Side-chain replacements in a minibinder against an NTF2 family protein

A strand tyrosine, lying beside a glycine-containing loop and a short helix, was the most distinctive residue of the site on the target, a nuclear transport factor 2 (NTF2) family protein from Erythrobacteraceae. Variants of a 64-residue helical minibinder were each made from, and compared with, the best design to that point, called the incumbent. All structures and binding outcomes were computed, and none was checked by experiment.

Target sequence: MHRWPALLGIAASLAIAAPVSAQDSSNADVLAVVDTFFEGLNTADAVLMNSVVAEGSLVTFVVESDDRPDLRVRTMEQATEGLVDGGNYYEEYWEPTVLVKGPIAVVWAPYLFDVDGKRSHCGIDVFNLLRLEGEWKITAIQYSVDEGCPAGR

Starting binder sequence: MLTAREEALRNKEAVAEFAEPREGLESLFILRKVARGEELTEEQERWLEEMMRNWRRYEERKAQ

In the starting model, the binder's third helix lay against that tyrosine, Y89. Its second helix approached target S120 and H121, and its fourth ran along target R72, R74, S65 and D66.

Due to L28→I, in the binder's third helix, the predicted interaction was essentially undisturbed. Isoleucine rested against target Y89 as leucine had, suggesting that either branched aliphatic side chain could cover the ring. The starting design remained the incumbent.

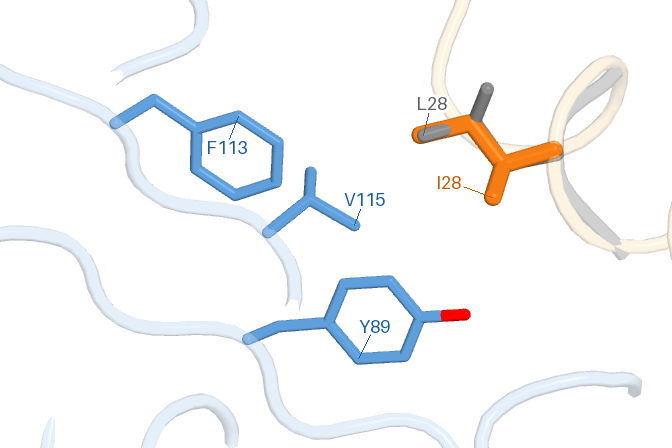
L28→I near target Y89, F113 and V115, with the old side chain gray, the new one orange and target residues blue. Each close-up shows one of several predicted models, with close polar atoms joined by dashes; a bond that most other predictions lack is treated as absent in the text.

E26→V, in the same helix, was a large predicted loss for binding. The glutamate had formed a salt bridge with target R74 and lain against A79, whereas valine only grazed R74, Q78 and E81. Binder F29 also lost contact with target L83 and Y89. A short nonpolar side chain probably could neither pair with the arginine nor hold this helix in place.

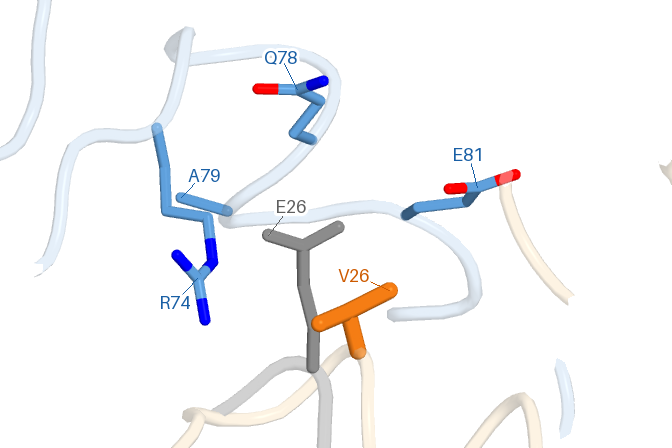
E26→V near target R74, Q78, A79 and E81.

R32→E was evaluated next, and this binder was predicted to bind far more weakly than the incumbent. The arginine, further along the third helix, had hydrogen-bonded to the backbone of target G86, touched G86 and G87, and paired with D116. Glutamate made no persistent contact. It cannot donate a hydrogen bond to a backbone carbonyl, and nearby aspartates may have repelled it.

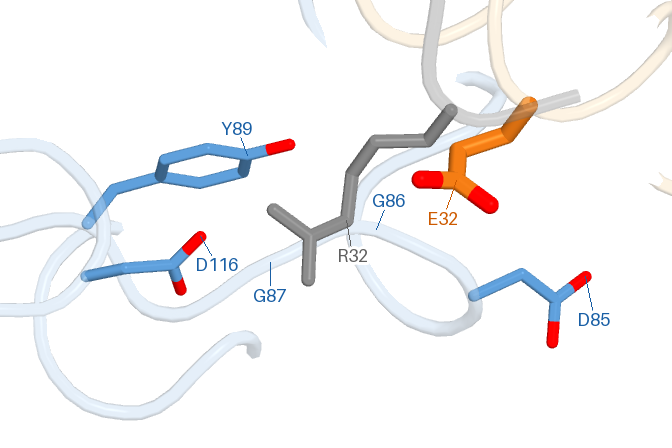
R32→E near target D85, G86, G87, Y89 and D116.

Due to L28→H, the modelled interaction was severely undermined. Histidine kept the contact with target Y89 and added V115, but binder E20 lost its hydrogen bond to target S120. A rigid, polar ring may have fitted this hydrophobic patch poorly despite touching more of it.

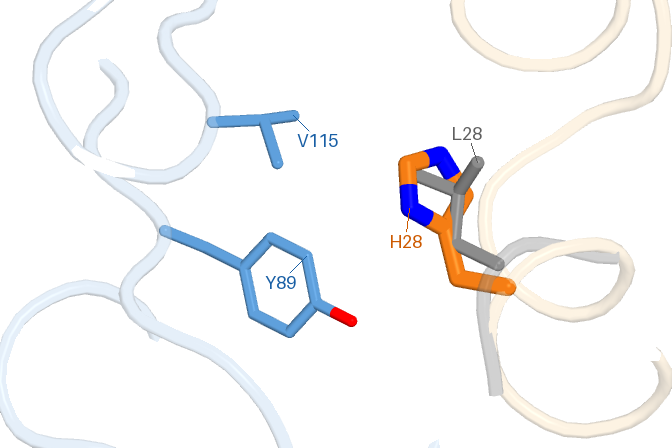
L28→H near target Y89 and V115.

G24→V, in the loop between the binder's second and third helices, was a large predicted loss for binding. The glycine had only brushed target F61 and Y143. The variant could not be placed reliably on the target, so its contacts were unknown. Valine may have crowded the interface or disfavored a backbone turn open to glycine.

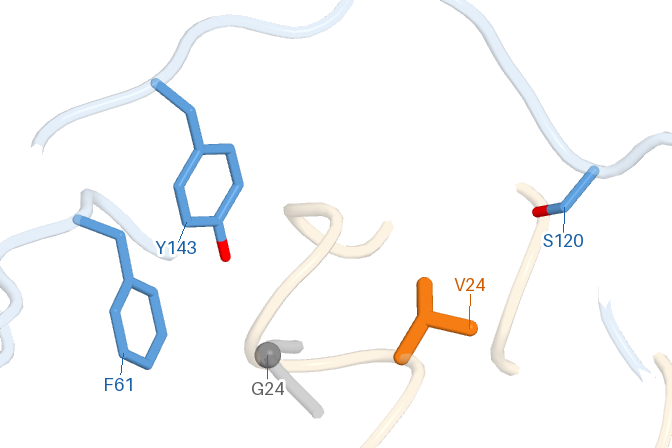
G24→V near target F61, S120 and Y143, with the variant laid onto the earlier design's pose.

With E23→Y, at the end of the second helix, the binder was predicted to bind more strongly than the incumbent. Glutamate had made only glancing contact with target F61 and V63, while tyrosine settled against V63. An aromatic ring plausibly suited this nonpolar strand surface better than a carboxylate. Binder L28 also shifted from target Y89 to V115, and binder E20 gained contact with target F113 and a hydrogen bond to H121. This variant became the incumbent, and Y23 was carried forward.

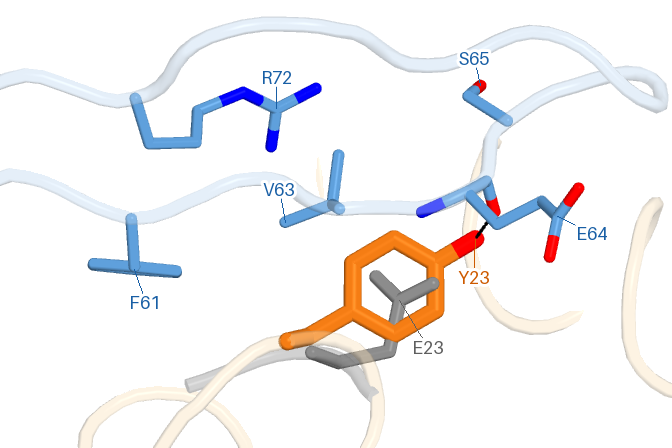
E23→Y near target F61, V63, E64, S65 and R72.

Due to F29→K, in the third helix, the predicted interaction was greatly weakened. Phenylalanine had nestled among target T80, G82, L83 and Y89, and lysine exchanged these contacts for a salt bridge with target E81. An ion pair at the surface was apparently poor compensation for a ring lodged between the target's helix and tyrosine.

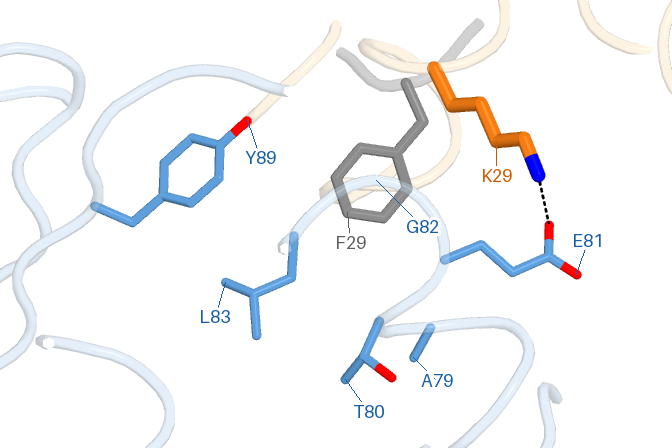
F29→K near target A79, T80, E81, G82, L83 and Y89.

E26→D was a large loss for predicted binding. Aspartate kept the salt bridge to target R74 and added one to R72, but gave up the glutamate's contacts with Q78 and A79. The pose shifted, and binder E17 parted from target K118. Charge alone was therefore insufficient, and the shorter side chain may have reached its partners only by displacing the binder.

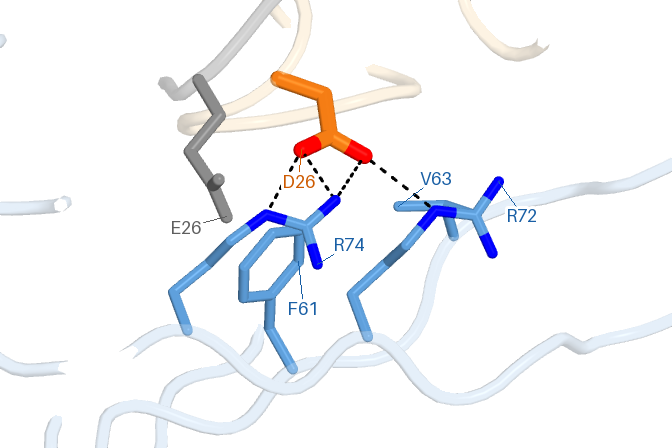
E26→D near target F61, V63, R72 and R74, with the old binder laid onto the new pose.

When F29→H was evaluated, the binder was expected to bind more weakly than the incumbent. Histidine touched target E81 and G82 and hydrogen-bonded to D85, but no longer met T80, L83 or Y89. Keeping a flat ring may explain why it fared less badly than lysine, although its polarity seemed to draw it away from the hydrophobic residues.

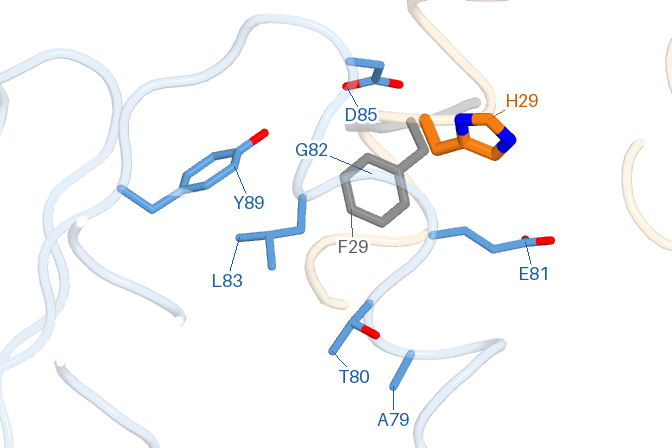
F29→H near target A79, T80, E81, G82, L83, D85 and Y89.

Due to Y23→V, the computed interaction was sharply undermined. Valine scarcely reached target V63 and Y143, where tyrosine had rested on V63, and binder E20 lost its hydrogen bonds to target S120 and H121. The benefit of tyrosine thus seemed to depend on its size and reach, beyond simply removing the original charge.

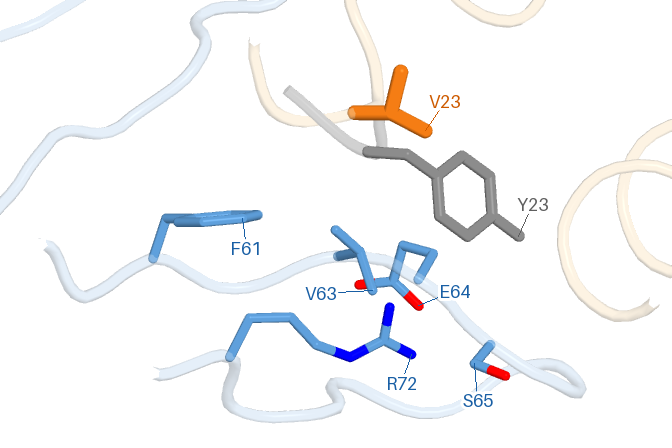
Y23→V near target F61, V63, E64, S65 and R72.

E26→Q was a predicted loss for binding, though a smaller one than with valine or aspartate. Glutamine reduced the salt bridge with target R74 to a hydrogen bond and lost the contacts with Q78 and A79. Together, these replacements suggested that the position needed both the length and the charge of glutamate.

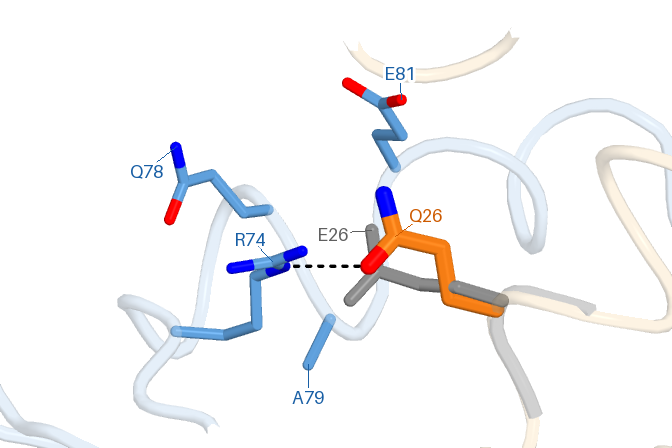
E26→Q near target R74, Q78, A79 and E81.

E50→M, in the fourth helix, gave a binder predicted to bind much more weakly than the incumbent. The glutamate had paired with target R72 and hydrogen-bonded to S65, despite lying near the like charge of D70. Methionine made only slight contact with R72, and binder N54 and R57 lost links to target S65, D66 and D67. The polar bonds evidently outweighed any relief from repulsion.

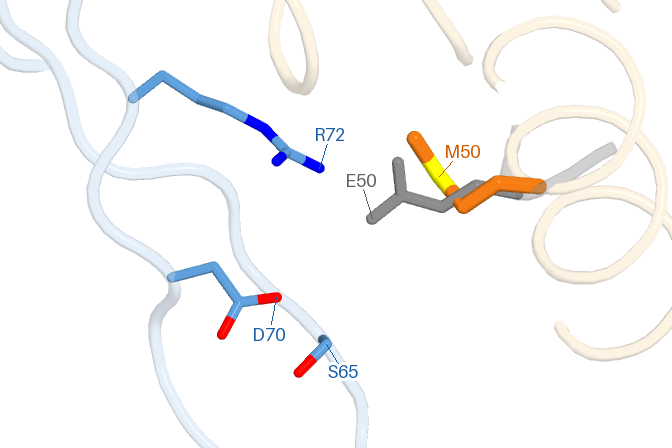
E50→M near target S65, D70 and R72.

Due to R32→K, the modelled strength of the interaction was little altered. In the incumbent, the arginine hydrogen-bonded to the backbone of target G82 and G86 and lay against D85. Lysine retained the bond to G86, while binder R36 gained a salt bridge with target D85. Given the result with glutamate, a long, positively charged donor appeared to be what mattered. The incumbent kept its arginine.

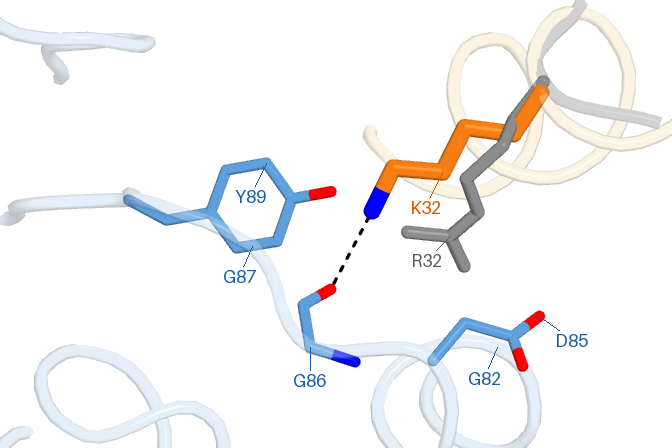
R32→K near target G82, D85, G86, G87 and Y89.

F29→V was a large predicted loss for binding. Valine touched target E81 but none of the phenylalanine's partners, T80, G82, L83 and Y89. Hydrophobicity alone was not enough, and the results with lysine, histidine and valine pointed to a need for a side chain both large and nonpolar.

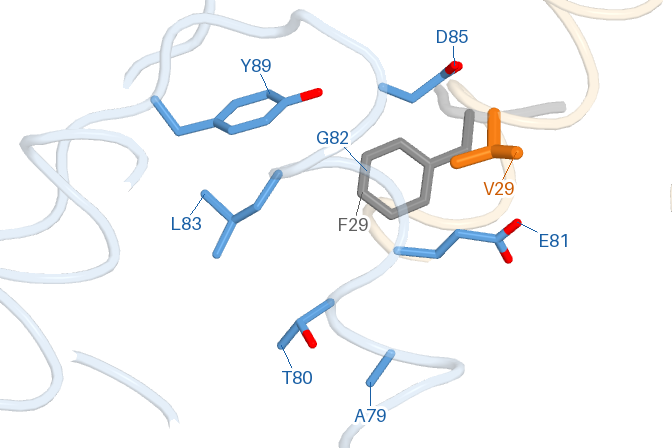
F29→V near target A79, T80, E81, G82, L83, D85 and Y89.

On evaluation of L28→F, the binder was expected to bind far more weakly than the incumbent. Leucine had contacted target V115, and phenylalanine reached Y89 and F113 as well. However, binder E20 lost its contact with target F113 and its hydrogen bonds to S120 and H121. As with histidine, a ring here may have pushed the second helix out of position, whereas the aliphatic isoleucine had been tolerated.

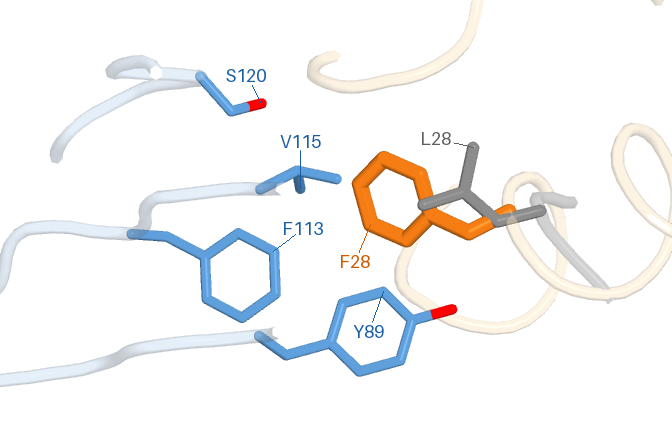
L28→F near target Y89, F113, V115 and S120.

Due to E20→S, in the second helix, the predicted interaction was reinforced. Glutamate had touched target F113 and hydrogen-bonded to S120 and H121. Serine kept only the bond to S120, and binder L28 regained target Y89 while retaining V115. The contacts did not fully explain the gain, but a small neutral residue may have been easier to accommodate beside hydrophobic groups than a carboxylate. This variant became the incumbent.

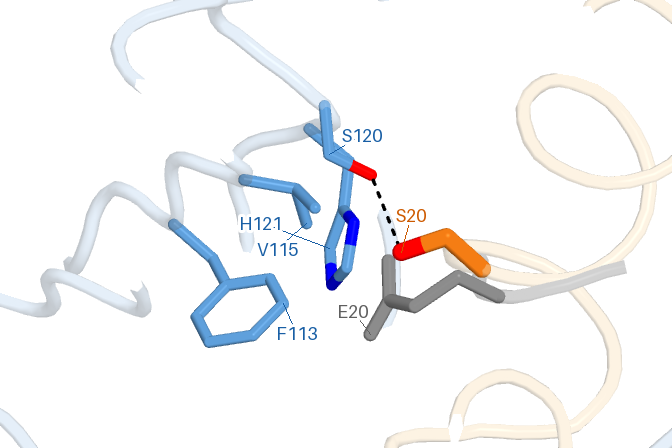
E20→S near target F113, V115, S120 and H121.

The best design overall carried E20→S + E23→Y. It was predicted to bind more strongly than the starting design, and its interface was modelled with confidence.

Final binder sequence: MLTAREEALRNKEAVAEFASPRYGLESLFILRKVARGEELTEEQERWLEEMMRNWRRYEERKAQ

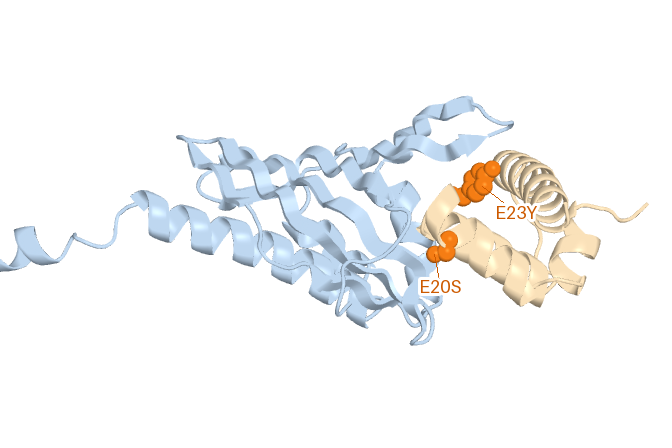
The final complex, with the target pale blue, the binder pale orange and the side chains that differ from the start shown as orange spheres.

Against this target, the predictions favored a hydrophobic center with closely matched side-chain sizes. This meant phenylalanine at binder position 29 against target L83 and Y89, leucine or isoleucine at 28 beside target Y89 and V115, and tyrosine at 23 over target V63. Around that center, they favored glutamates at binder positions 26 and 50 for target R74 and R72, arginine or lysine at 32 for the backbone of target G86, serine at 20 for target S120, and glycine in the loop at 24. Binder E17, E43, R53, R57 and R61 supplied further modelled salt bridges, but their importance was not tested.

The predictions disfavored rings at binder position 28, small or polar side chains at 29, valine at 23 or 24, a shorter or neutral residue at 26, an acid at 32 and a nonpolar residue at 50. Added contacts at a replaced position were a poor guide to predicted binding when they came at the expense of contacts elsewhere.